A surface rich in alanine and glycine gives a binder few large side chains to grip. That was the problem at this site on an antibiotic biosynthesis monooxygenase from Glycomyces, where small residues lay along helices among scattered leucines, histidines and charged groups.

Target sequence: MRSHRPHHNARAAPVQSSIGSGYGGAMIVVHAYVYAQTEHREAYRAGLQAMREATLAGDAGCLEYSVWADSDDPDKFVFVERWTDLASLKAHIDAPHHVGASAALEALRARPADIHVFEAEPIDL

Starting minibinder, 83 residues: DEDELLKGFSESDKAIVKFLLNFAKFTLAYLKEAKKNPKADPKKVKAFYAKVKKFEKELKKKLKKGKSAKELLKLFKKFFKVR

Modelled complex:
């Protein structure tokens, strides 16, 4: 198992730290902002919830897959996702339900999804 | 024929009906494959497959009876508890 971050903490670092196969501390976080056409908002929201249910049932490595509505813009939603590793996320993205649901939801979407993917470790405060 | 099921709907309503039909089609296909995945939760896969299959059956029945897009969305919300 290999880190995809070649030298994430050092621009001029001469020391090659282990970019090794370690997977234990890092998880993958996804924030996907999605926007409904106003006249289709309720159908869109329903589709997002159904996509969540399918993902939780069938996608291994999914630690969180929640859907939240924006408090100010009723057409704006965000998926908040956590995955055990990048491979699990890639399997989800390539899954037929995700490909098909994304294509179906496109007809109800006001603008392209804005997706942000992070490699992250939880820390205590 | 999907085109025949869409006859009589406005373009806005056609988008809703296409979404509902494609959601059912693709979700069932996925869950069928997920049954083969040893890491998937078999009880959740089986339960959700049955729910989506029943929804698809009722959706097509109501479409053939000429129900409105609003009524079809009501059916969808009933099955999937959308807020």
């Amino acid at each position: 198992m290999r880190s995809h971050r070649p030298h994430h903490n050092a621009r001029a670092a001469p020391v090659q730290s282990s970019i090794g196969s370690g997977y234990g501390g890092a998880m993958i976080v996804v924030h996907a902002y999605v926007y409904a056409q106003t006249e289709h908002r309720e159908a869109y929201r329903a589709g997002l919830q159904a996509m969540r249910e399918a993902t939780l049932a069938g996608d291994a490595g999914c630690l969180e897959y929640s859907v939240w509505a924006d408090s100010d813009d009723p057409d704006k939603f965000v998926f908040v996702e956590r995955w055990t590793d990048l491979a699990s996320l890639k399997a989800h993205i390539d899954a037929p339900h995700h490909v098909g649901a994304s294509a179906a939801l496109e007809a109800l979407r006001a603008r392209p999804a804005d997706i942000h993917v992070f490699e992250a470790e939880p820390i205590d405060l | 024929d999907e085109d025949e099921l869409l006859k009589g709907f406005s373009e806005s309503d056609k988008a809703i009906v296409k979404f509902l039909l494609n959601f059912a089609k693709f979700t069932l296909a996925y869950l069928k494959e997920a049954k083969k995945n040893p890491k998937a939760d078999p009880k959740k896969v089986k339960a959700f497959y049955a729910k989506v299959k029943k929804f698809e059956k009722e959706l097509k029945k109501k479409l053939k009876k000429g129900k409105s897009a609003k009524e079809l969305l009501k059916l969808f919300k009933k099955f999937f508890k959308v807020r």

All structures and binding outcomes here were predicted by computer, not measured. The starting design, which could not be placed reliably on the target, was the first parent. Each variant was made from and compared with the parent, the best design up to that point.

## Variant 1

The predicted verdict on Y30M+V82E+R83D was reduced binding. The swaps removed an aromatic ring from the binder's helix 2 and made its tail acidic. Neither design had a dependable position on the target, so contacts could not explain the result. The parent stayed.

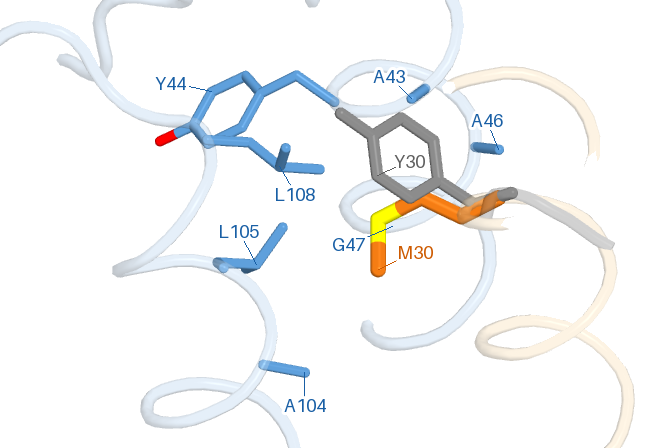
Y30M near target A43, G47 and L105, with the old binder laid onto the new pose, the old side chain gray, the new one orange and target residues blue. Throughout, dashed lines are the polar contacts of just the one model drawn; the text follows the consensus of the predictions, so the two can differ.

## Variant 2

With F26G+K44R, the binder outperformed the parent in the model and replaced it. A defined complex emerged: G26 in helix 2 grazed target G100 and A101, while R44 in helix 3 rested against target L56 and A57. Removing the ring may have let the helices approach closely, although the two swaps were not tested separately.

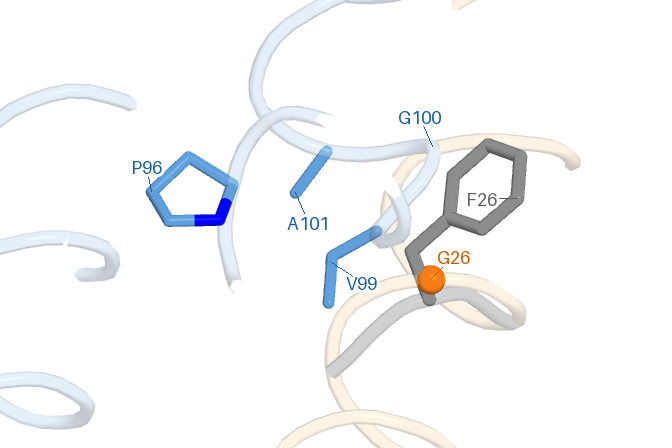
F26G beside target P96, V99, G100 and A101.

## Variant 3

Following F23H+A40D+F48A, the complex was predicted to be less stable. In the parent, F23 had covered target G47, A50 and A101, loop residue A40 had met target G58, and F48 had lain against target A50, E53 and A54. The variant had no clear placement and was dropped. Added polarity and lost bulk plausibly weakened this largely nonpolar fit.

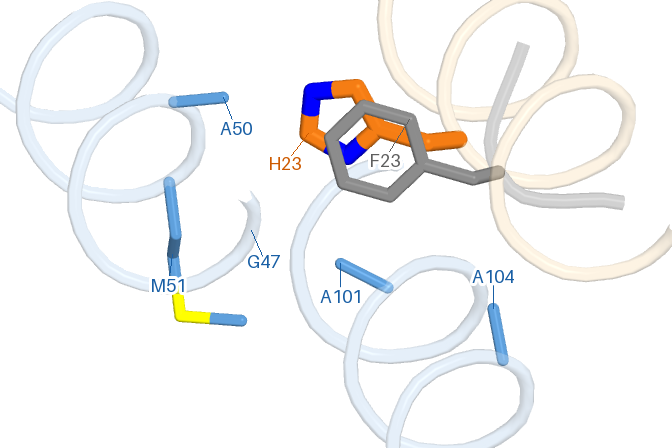
F23H with target G47, A50, M51 and A101.

## Variant 4

N22Y+F48A+F80V probably impaired binding severely, according to the model, and was discarded. Binder N22 had only brushed target G100, A101 and A104, whereas F48 and F80, the latter in helix 4, had both pressed on target A50 and its neighbours. No reliable complex remained, perhaps because the shortened side chains could not reach such small target residues.

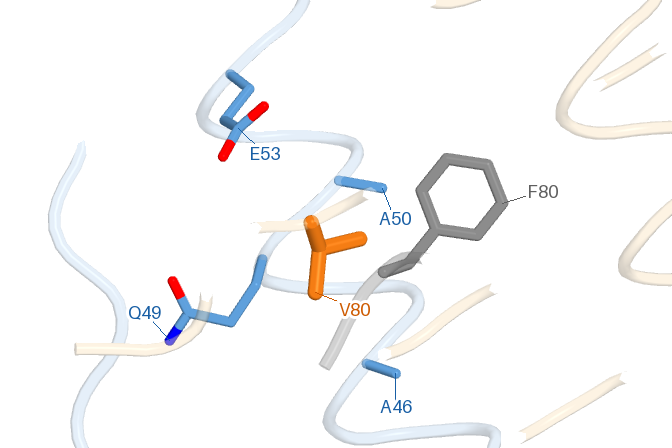
F80V with target A46, Q49, A50 and E53.

## Variant 5

For R44Q+V45A+K77P, the computed verdict was weaker binding, so the parent stood. Binder R44 had met target L56 and A57, V45 had shared target A57, and K77 had leaned on target E42 and A43. The variant's position was uncertain. It lost positive charge and gained a helix-disrupting proline, either of which could have mattered.

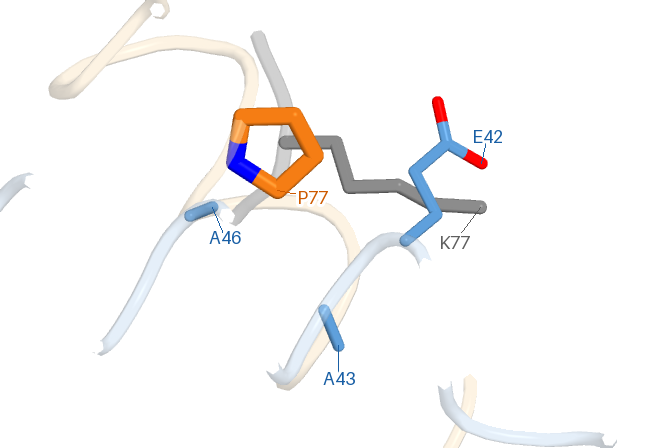
K77P beside target E42, A43 and A46.

## Variant 6

The binder carrying F19M+L73I fell far short of the parent in predicted binding and was set aside. F19 in helix 2 had sat against target A104, L105 and L108, while L73 in helix 4 had skimmed target H40 and A43. The variant could not be placed with confidence. Methionine's flexibility or isoleucine's branching near the backbone may have disturbed the fit.

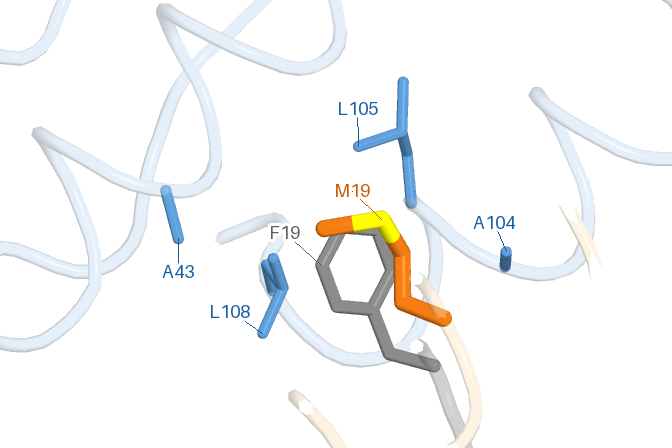
F19M among target A43, A104, L105 and L108.

## Variant 7

After A15K+F48M+K81V, the modelled complex was far more stable, and this variant became the parent. Binder A15 had made no lasting contact, but K15 hydrogen-bonded to target Q37 and lay against H40. M48 kept target E53 and A54 while exchanging A50 for A57. In the tail, V81 gave up lysine's salt bridge to target E42 for packing against A46 and Q49.

Elsewhere, binder S12 gained hydrogen bonding to target H40, and F19 took over target G47 from F23, while L31 and A40 loosened from target A54 and G58. The gain may have reflected a resettling of the whole interface, and no single swap could claim it.

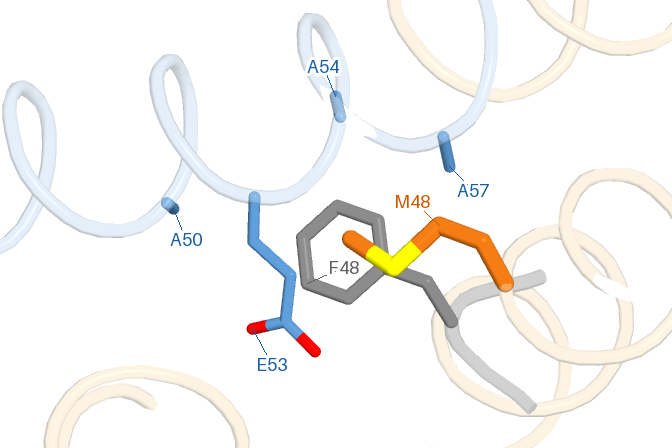
F48M against target A50, E53, A54 and A57.

## Variant 8

I16V+F19L+A40V was expected to improve binding and was carried forward. V16 met target A43, where isoleucine had met H40. L19 released target A43 and G47 but kept A104, L105 and L108, a nonpolar patch suited to leucine. V40 firmed up a faint contact with target G58 and A60, plausibly by filling a gap.

Binder K15 moved from target Q37 and H40 to L108, Y30 gained target H97, and S12 lost its backbone hydrogen bond to target H40. Better packing apparently outweighed the lost polar contacts.

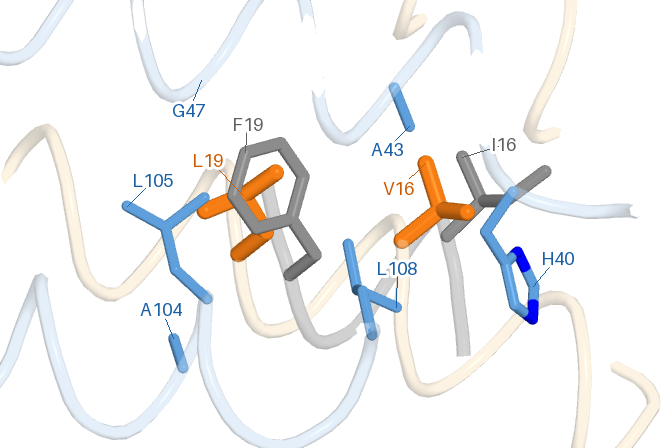
F19L and I16V with target H40, A43, A104, L105 and L108.

## Variant 9

The prediction for Y30F+L31F was essentially unchanged binding, and the parent was kept. Lacking the hydroxyl, binder F30 lost the hydrogen bond to target D59, but retained its packing and added P96. F31 settled against target A54, A57 and G58, where leucine had made only glancing contact. Binder G26 also gained a backbone hydrogen bond with target H97, while A34 left target G58. Gains and losses may have cancelled.

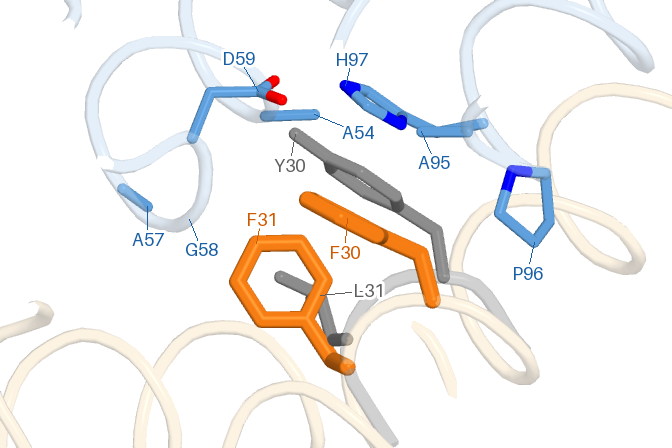
Y30F and L31F near target A54, A57, D59, P96 and H97.

## Variant 10

Assessed in the model, V45F+F80A badly underperformed the parent and was rejected. Binder V45 had brushed target A57 and G58, yet the larger F45 found no consistent partner. A80 only skimmed target A50, which the ring had covered. Neighbouring V81 lost target A46 and Q49, and V40 lost target A60. The ring at 80 may have supported the tail, though F45 could also have upset the fit.

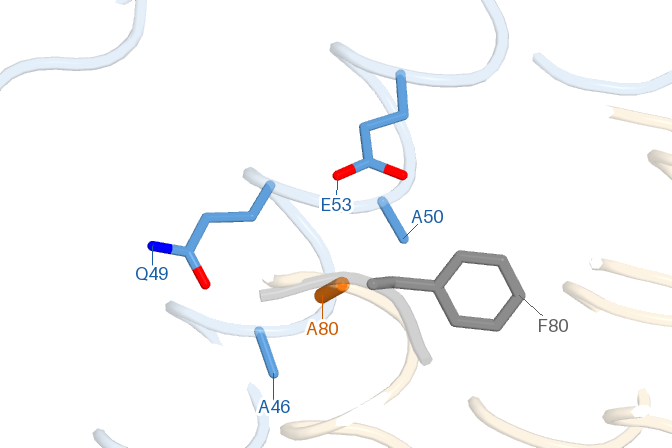
F80A opposite target A46, Q49, A50 and E53.

## Variant 11

Following M48Q+V81Y, the computed complex was much less stable, and the parent remained. Binder Q48 hydrogen-bonded to target E53 but lost A54. Y81 hydrogen-bonded to target R45 but lost A46. Polar groups must shed water to pair at an interface, so the new bonds may not have repaid that cost and the lost alanine contacts.

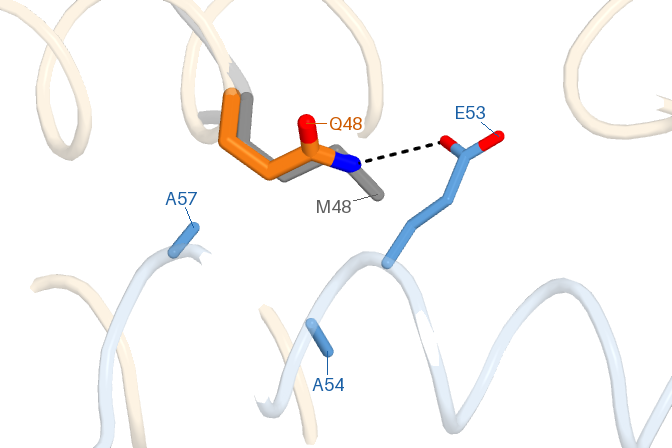
M48Q beside target E53, A54 and A57.

## Variant 12

V16L+A29I+F80L was predicted to impair binding greatly and was not kept. Binder V16 had rested on target A43 and F80 on target A50, while A29 had no regular partner. With no trustworthy placement for the variant, the cause was unclear, but this was another large loss that included shrinking F80.

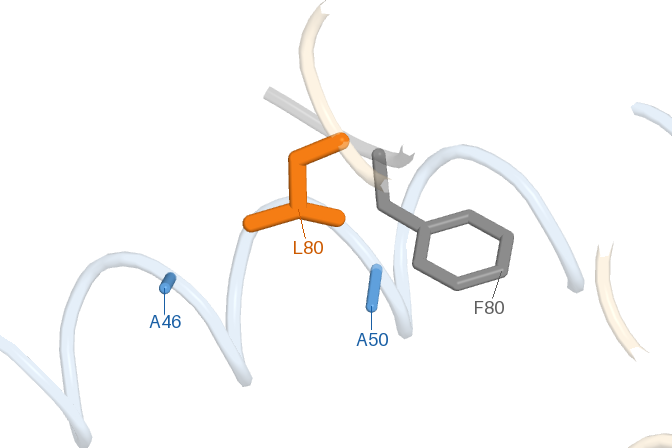
F80L with target A46 and A50.

## Variant 13

The modelled verdict on N22T+G26S+V81Y was little change in binding, leaving the parent in place. Binder T22 sat more firmly than asparagine against target G100 and A104. S26 stayed in light contact around target H97, and Y81 kept target Q49 but lost A46. Tolerance of Y81 here suggested that M48Q had been the greater liability in variant 11, although the accompanying swaps could have masked a cost.

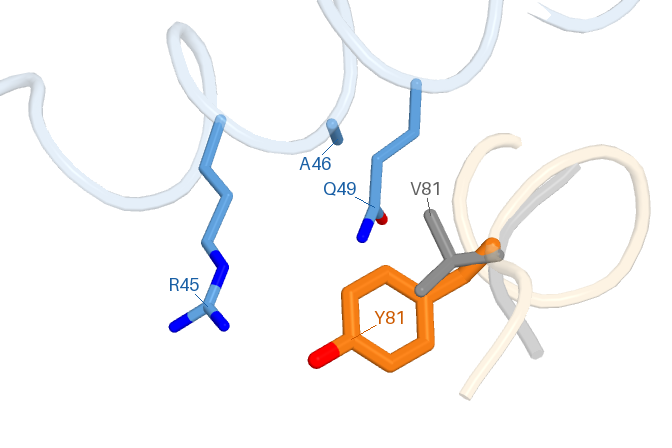
V81Y near target R45, A46 and Q49.

## Variant 14

With L19I+A29L+L73M, the binder performed far below the parent in the prediction and was dropped. L19 had engaged target A104, L105 and L108, L73 had engaged target E42 and A43, and A29 had lacked a steady contact. The variant had no well-defined bound position. As in variant 6, positions 19 and 73 changed together, suggesting that side-chain shape mattered at one or both.

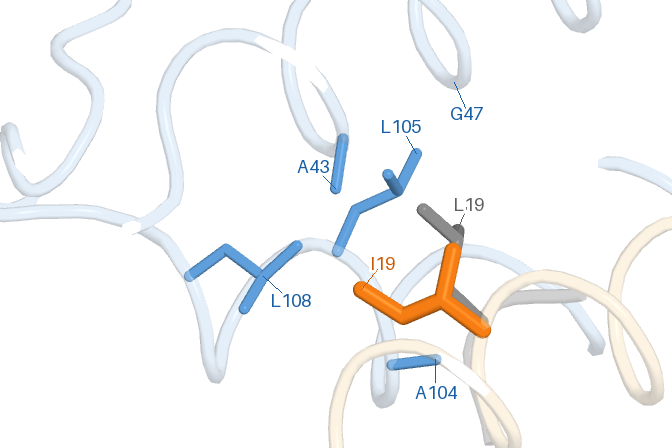
L19I among target A43, G47, A104, L105 and L108.

## Variant 15

After N22A+Y30N, the complex was predicted to be more stable, and both swaps were kept. Binder A22 grazed target G100 and A104, as asparagine had. N30 preserved tyrosine's hydrogen bond to target D59, added one to H97 and lay against P96 and H97.

Binder G26 formed a backbone-to-backbone hydrogen bond with target H97, and F23 and T27 took over target A54 from M48. The shorter side chain at 30 may have drawn helix 2 closer, while alanine at 22 may have steadied that helix.

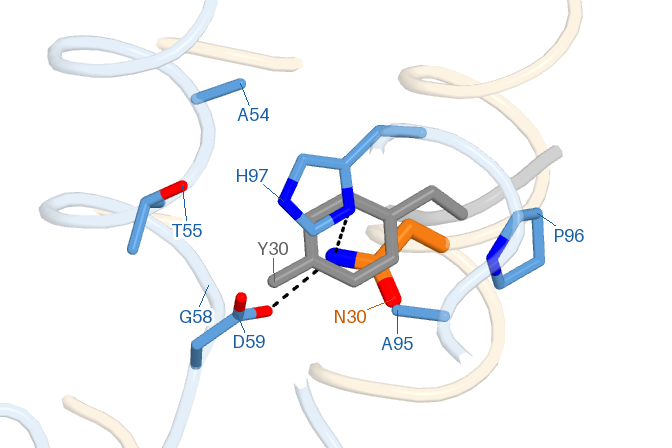
Y30N with target G58, D59, A95, P96 and H97.

## Variant 16

A29L+V40L probably made no difference to binding, as modelled, so the parent was retained. Binder L29 met target P96 and L40 met target G58 and A60, just as the smaller residues had. The extra bulk reached no new partner, and binder T27 lost target A54.

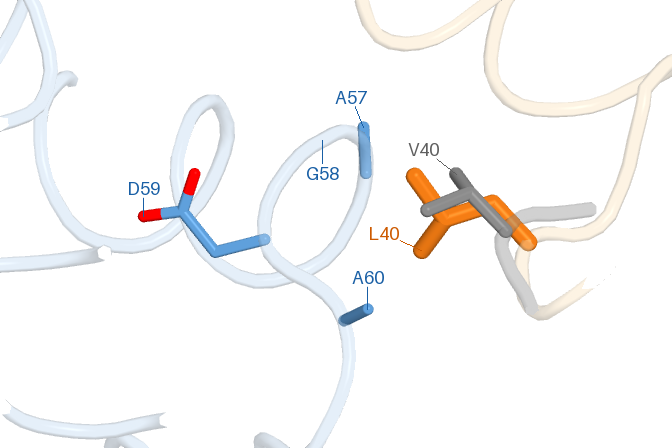
V40L beside target A57, G58, D59 and A60.

## The final design and its lessons

Variant 15 was the best overall, with a confidently modelled interface and far better predicted binding than the start. It carried A15K+I16V+F19L+N22A+F26G+Y30N+A40V+K44R+F48M+K81V.

Final sequence: DEDELLKGFSESDKKVVKLLLAFAKGTLANLKEAKKNPKVDPKRVKAMYAKVKKFEKELKKKLKKGKSAKELLKLFKKFFVVR

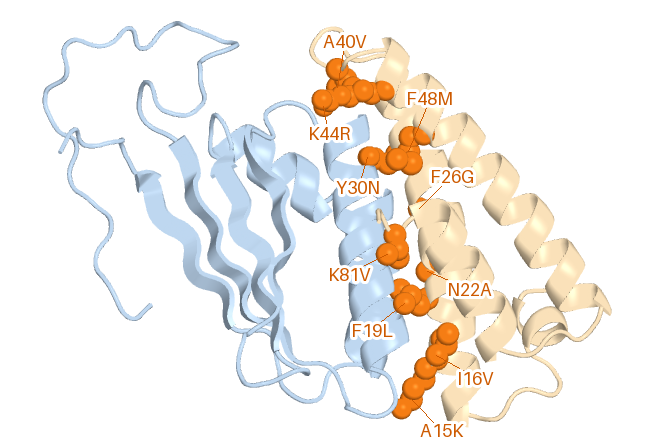
The whole final complex, with the target pale blue, the binder pale orange and side chains that differ from the start as orange spheres.

The predictions favored nonpolar cover for the target's alanine-rich helices. Binder F23, F76 and F80 supplied rings around target A50, and L19 fitted target A104 and L105. Binder V16 and L73 covered target A43, M48 reached target E53 and A57, and V40 and V81 added compact contacts from the loops. Position 26 suited a very small residue, with glycine's backbone bonding to target H97.

Polar side chains were favored where they had partners: binder N30 with target D59 and H97, S12 with target H40, R44 with the backbone of target L56, and K77 in a salt bridge with target E42.

Because swaps came in groups, the warnings remained inferences. The predictions argued against shrinking F80, alanine or glutamine at 48, proline in helix 4, and treating similar hydrophobic residues as interchangeable at 19 and 73. They also gave no reason to trade nonpolar packing for an extra hydrogen bond.